User: The target is a PqqD family peptide modification chaperone from Paenibacillus, possibly just one domain: MLLALVRAKKRGLLMTTYKLKDSVKMELNEGDLMIVDMETGFVGKGNKHAYQILSLLSEQKTVNDVVNVLKSQFHESQIERIEKSVPSVLEWAVERDLVLSHP

The starting design is a 74-residue minibinder: DVDDAEYEIFVIFYERRGGRYVPRARLRFRFRVKRSGREGRRWVRLFIRFLRRWGRRFRRRFKRLLRVVFFAPR

Computed backbone of the complex, before any changes:
Amino acid sequence: MLLALVRAKKRGLLMTTYKLKDSVKMELNEGDLMIVDMETGFVGKGNKHAYQILSLLSEQKTVNDVVNVLKSQFHESQIERIEKSVPSVLEWAVERDLVLSHP
Amino acid sequence: DVDDAEYEIFVIFYERRGGRYVPRARLRFRFRVKRSGREGRRWVRLFIRFLRRWGRRFRRRFKRLLRVVFFAPR
């Protein structure tokens, strides 16, 4: 029961697509991400890793889509960081209404 | 050593009509600024530049915008 529920939650997150809201604009300045929702007035701060992840969401993508793109761009020593950071950044962005998510 | 303060920055977009400014939109931005000054001023400058870059798209809706930036610490 509990394992099946945890597995179902994880599977749902892997199928979910994410897309940056059209009103959200981003700028990277000396490694610092500034992200702003021009309609709601939200202003967020992040780093270049969050920028790299979120900049891929001009089109709808799943967690695995984003991870696969980033894995192709970085040394294998970065893969564990990428696999952990992508879900974390997407969750952060959903919580702040910066991305649209669809099951 | 908690020196960060959360500021609200209000940007009011005006349309100029016959020599008068008519407010058309009011956006509230919540922005954390360190009290050290230099870093906070840098982030404010970057934010203003950011608004200039993207504000052009909003100008089409409001003909002429005069932005007023102020803060209300909480």

How does it sit?

Expert: The model cannot place it on the target with confidence. All structures and outcomes here are computed predictions, plausible but untested. Each step swaps binder residues in the incumbent, the best design so far.

User: What happens with F to E at position 29 and F to I at position 31?

Expert: The ranking hardly moves, so the start stays the incumbent. Both swaps remove aromatic rings from the second strand, but neither design has a reliable placement from which to read contacts.

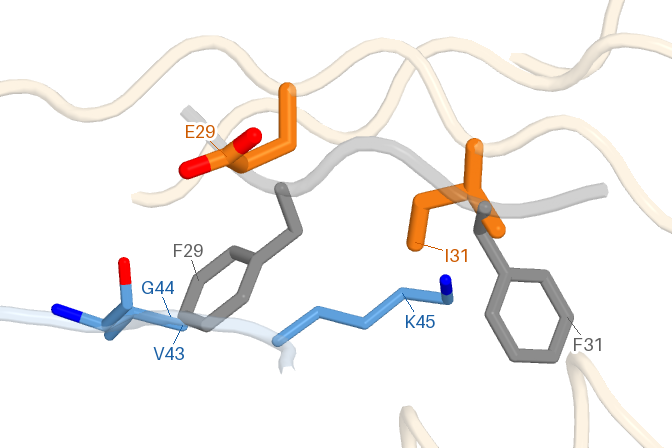
The swaps at 29 and 31 near target V43, G44 and K45, with the old binder laid onto the new pose, old side chains gray, new ones orange and target residues blue. Each close-up shows one of several predicted models, with close polar atoms joined by dashes; the text counts only contacts that most of the models share.

User: And F to L at position 50 with F to I at position 58?

Expert: That is a predicted loss. Two helix rings give way to smaller aliphatic groups, and the pose remains too uncertain to say why that hurts.

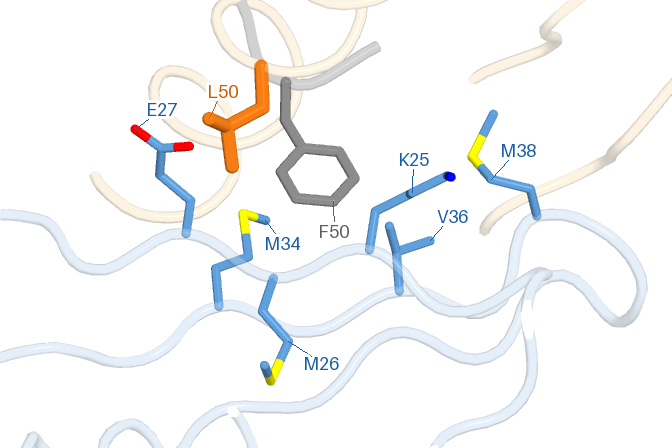
F to L at position 50, with target residues including M26, M34 and V36.

User: What about F to Y at position 29 and L to D at position 51?

Expert: It ranks worse. The strand gains a hydroxyl and the helix an acid. Aspartate tends to destabilize helices, a possible cause, though there are no dependable contacts to consult.

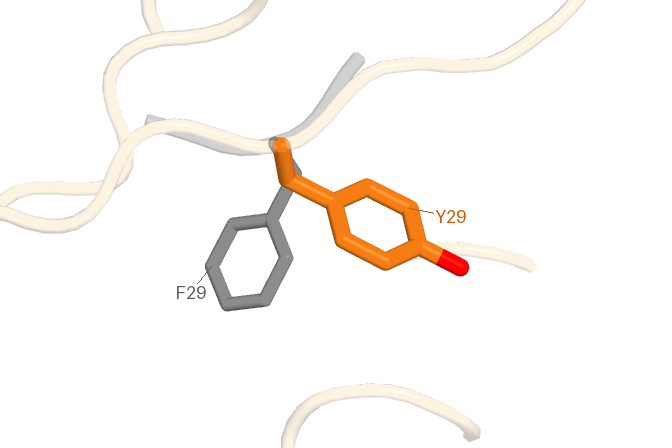
F to Y at position 29, with the old binder laid onto the new pose and no target residue near enough to draw.

User: How about L to R at position 46 and F to L at position 50?

Expert: The pair is predicted to impair binding. The helix gains a charge and loses a ring, and with the placement still unsettled, neither can be singled out.

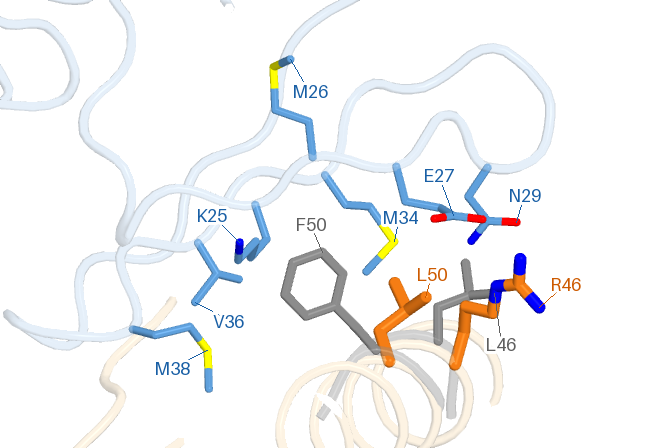
The swaps at 46 and 50, with target residues including E27, N29 and M34.

User: Take F to I at position 29, R to L at position 42, L to V at position 46 and F to L at position 47.

Expert: This design is less likely to bind, by the model. These strand and helix positions all end up with smaller aliphatic side chains, and no trustworthy pose emerges to explain the loss.

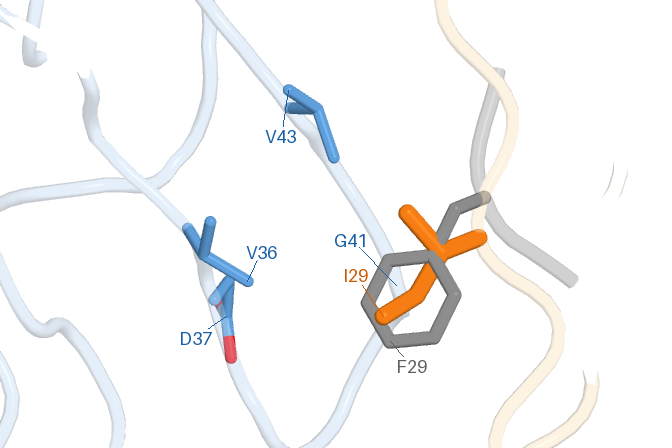
F to I at position 29, with target V36, D37, G41 and V43.

User: What of R to K at position 30 and F to L at position 47?

Expert: They bring a predicted gain and become the incumbent. A credible pose now appears, with binder L47, on the helix, resting against target M34 and V43, while binder K30, on the second strand, grazes target G41. Leucine may fit that greasy patch better than a rigid ring, but it also featured in the previous loss, and neither swap is tested alone.

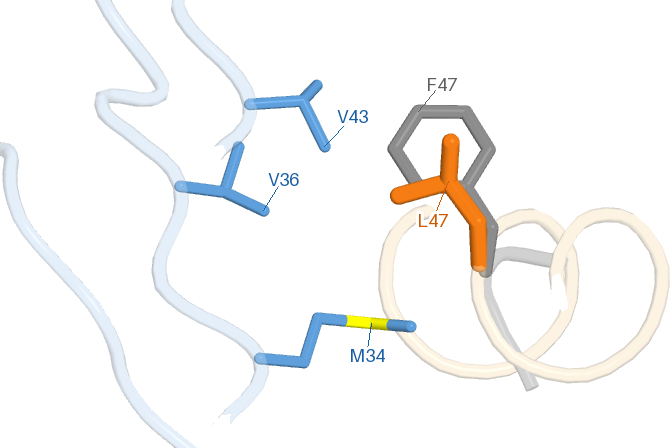
F to L at position 47, with target M34, V36 and V43.

User: Next, D to V at position 4 and F to L at position 50?

Expert: The design ranks worse and is dropped. Binder D4, on the first strand, has no lasting target contact, whereas binder F50 lies across target K25, M26, E27, M34 and V36. The pose becomes uncertain again, perhaps because leucine cannot cover that broad surface.

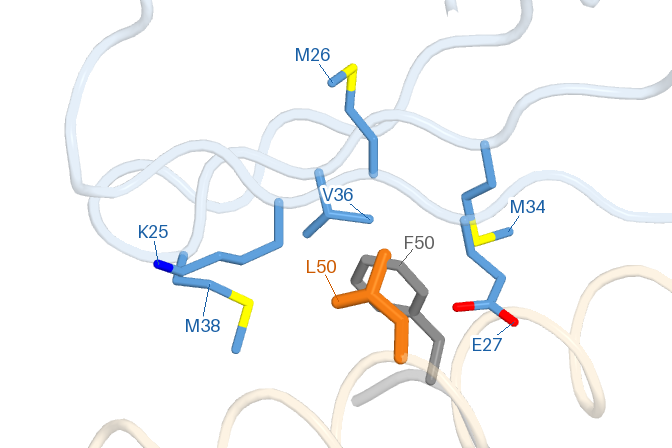
F to L at position 50, with target residues including K25, E27 and V36.

User: What does W to E at position 54 do alone?

Expert: It is predicted to improve binding, and it carries forward. On the helix, binder W54 touches target K25 and M38, while E54 keeps only the lysine. An acid plausibly suits that positive neighbor, though no salt bridge appears. Contacts also shift elsewhere: binder L27 reaches target M38, and binder L51 meets target V36 as binder F29 leaves it.

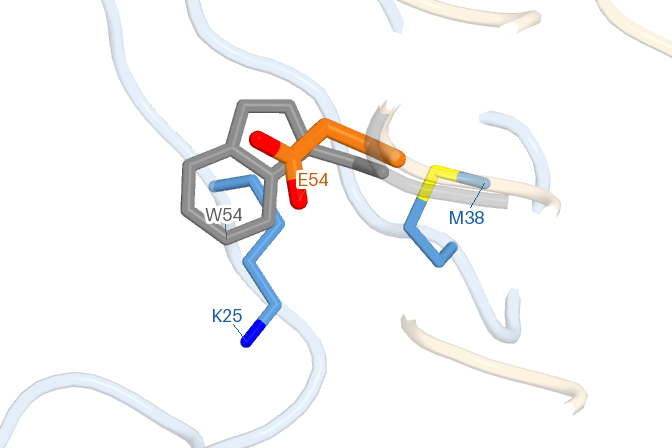
W to E at position 54, with target K25 and M38.

User: And L to V at position 27 with W to Y at position 43?

Expert: The model finds this more likely to bind, so both stay. On the second strand, binder V27 keeps leucine's contact with target M38 and adds target E39. On the helix, binder Y43 lies against target M34 and K45, as tryptophan does. Valine's liking for strands or tyrosine's slimmer ring could be responsible.

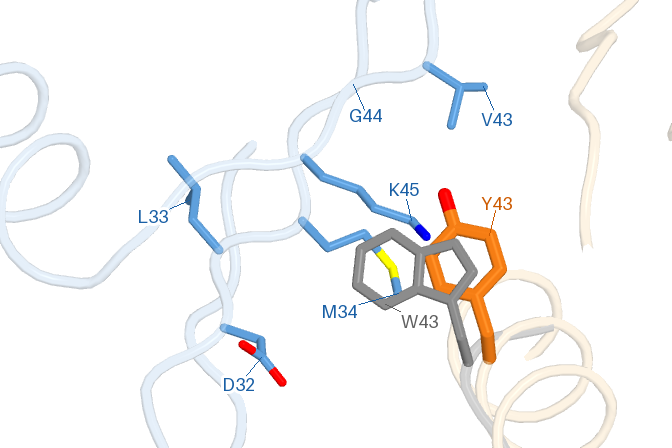
W to Y at position 43, with target residues including M34, V43 and K45.

User: Consider F to Y at position 10, P to E at position 23, A to K at position 25 and V to I at position 44.

Expert: The set ranks better and becomes the incumbent. Binder K25, on the second strand, forms a salt bridge with target E39, which alanine cannot do. The other positions have no persistent target contact before or after. The charge pair is an attractive explanation, but removing a strand proline may also help the fold.

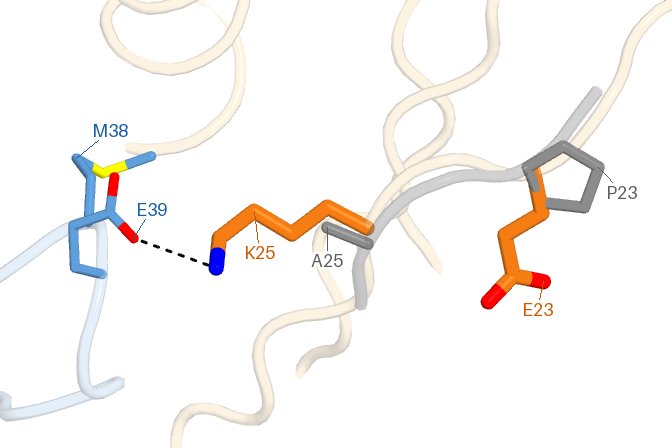
The swaps at 23 and 25, with target M38 and E39.

User: What about V to I at position 2 and R to A at position 59?

Expert: It is a predicted gain, and both are kept. The contacts do not explain it. Position 2, in a loop, stays clear of the target, and the helix loses the salt bridge from binder R59 to target E39. Binder F31 also leaves target V43, and binder F58 leaves target M38.

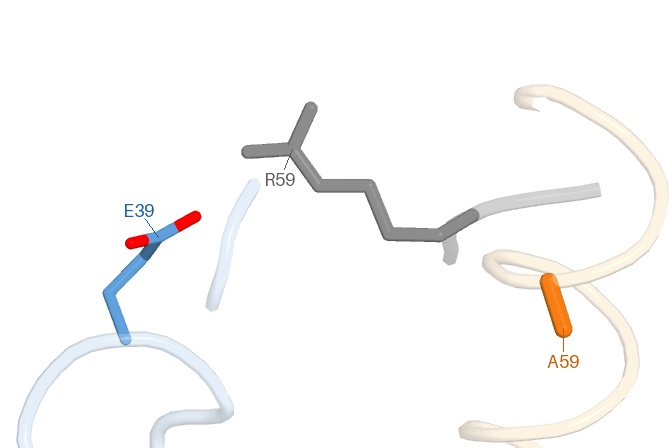
R to A at position 59, with target E39.

User: How do L to V at position 66 and F to L at position 70 fare?

Expert: Predicted binding is essentially unchanged, and the incumbent stands. Neither third-strand position holds a target contact in either design. Binder F29 trades target V43 for target F42, to no evident effect.

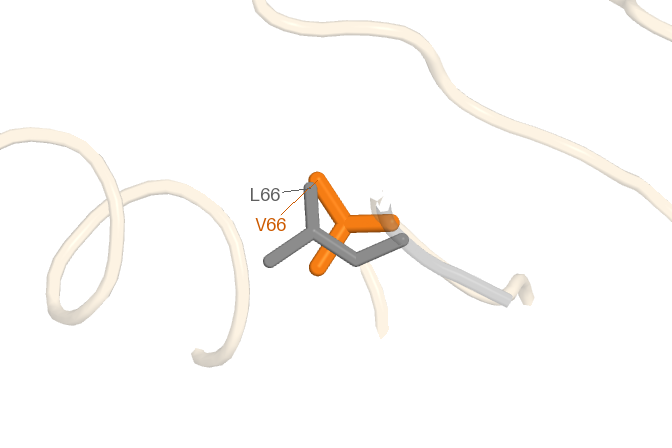
L to V at position 66, with no target residue near enough to draw.

User: And L to V at position 46 with F to E at position 50?

Expert: The predicted loss is large. In the incumbent, binder L46 touches target N29 and binder F50 covers its broad patch, but the variant has no reliable placement. An acid probably sits badly between target E27 and the greasy M34 and V36, and valine is a poorer helix former.

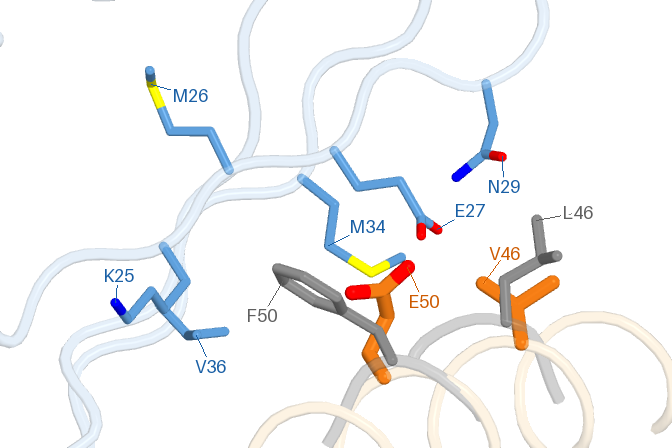
The swaps at 46 and 50, with the variant laid onto the earlier pose beside target residues including E27, N29 and M34.

User: What about Y to M at position 43 and E to M at position 54?

Expert: They are predicted to impair binding, so neither stays. Binder M43 keeps target K45 but loses tyrosine's contact with target M34. Binder M54 touches target K25 and M38, as E54 now does, but lacks its charge. The salt bridge from binder R49 to target E27 also disappears. Any of these could contribute.

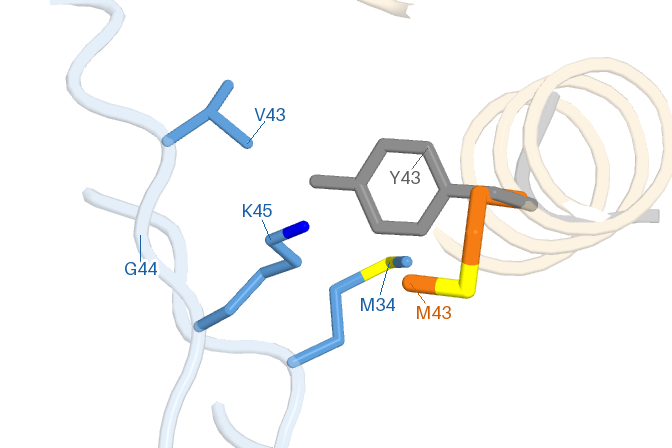
Y to M at position 43, with target M34, V43, G44 and K45.

User: Take K to P at position 25 and F to Y at position 50.

Expert: This ranks far worse, and the model can no longer place it. Proline cannot reproduce binder K25's salt bridge to target E39 and may distort the strand. Tyrosine keeps the ring at 50 but could push a hydroxyl into a largely nonpolar contact. Their shares of the loss are unknown.

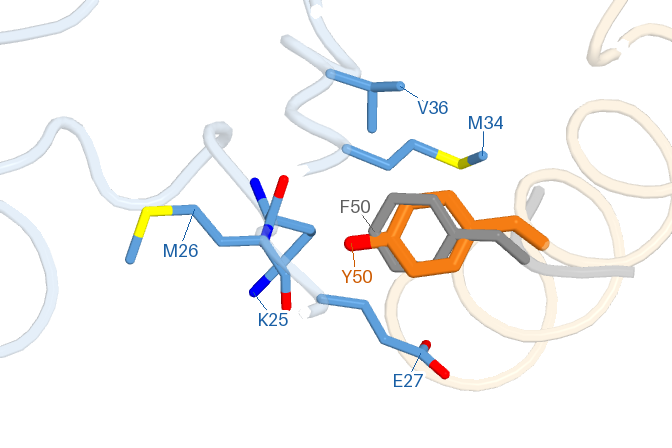
F to Y at position 50, with target K25, M26, E27, M34 and V36.

User: And F to K at position 50 with E to Q at position 54?

Expert: By the model, it is far less likely to bind. The pose turns uncertain, and with it the incumbent's contacts at both positions. Lysine is probably a poor substitute for a ring against target M34 and V36, while glutamine removes the negative charge beside target K25.

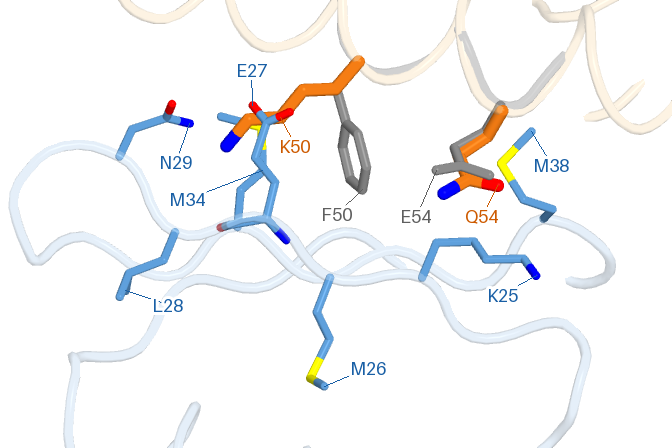
The swaps at 50 and 54, with the variant laid onto the earlier pose beside target residues including K25, M34 and M38.

User: What does F to Y at position 13 do?

Expert: It ranks about level, so the incumbent stays. On the first strand, binder F13 makes no lasting contact, and Y13 only brushes target M38. Binder F31 regains target V43 while binder F29 loses target V36 and D37, shifts that may offset each other.

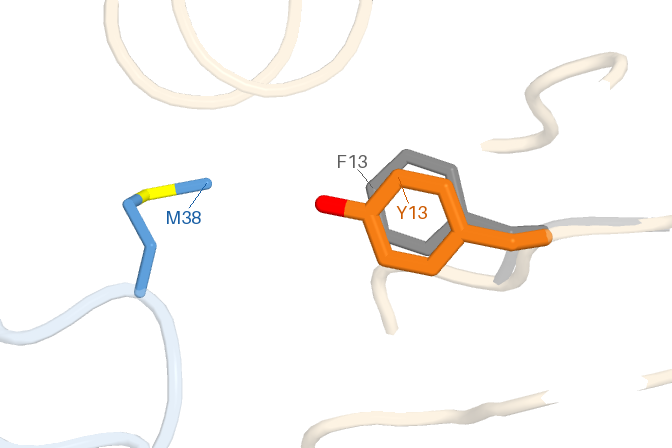
F to Y at position 13, with target M38.

User: Which design is best overall?

Expert: The one completed by the swaps at 2 and 59, which also carries those at 10, 23, 25, 27, 30, 43, 44, 47 and 54. It ranks far better than the start and has a confidently predicted interface: DIDDAEYEIYVIFYERRGGRYVERKRVRFKFRVKRSGREGRRYIRLLIRFLRREGRRFARRFKRLLRVVFFAPR

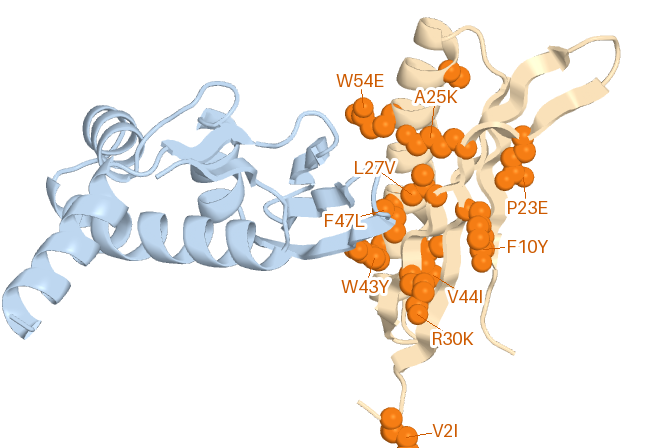
The final complex, target pale blue and binder pale orange, with side chains that differ from the start as orange spheres.

User: What does this target want from a binder?

Expert: The predictions favor nonpolar cover for target M34, V36, M38 and V43, supplied by the binder's helix and second strand. Binder F50 looks central, with L47, L51, F29 and V27 extending the cover, the Y43 ring against target M34 and K45, and L46 against target N29.

Around that core, they favor complementary charges: binder K25 with target E39, binder R42 with target E30, binder R49 and R53 with target E27, and binder E54 near target K25. Not every salt bridge is needed, as the swap at 59 shows.

Above all, they discourage replacing binder F50. Every design with L, E, Y or K there ranks worse, though always alongside another swap. Tryptophan at 54 is also disfavored, as, less certainly, are proline at 25 and methionines at 43 and 54.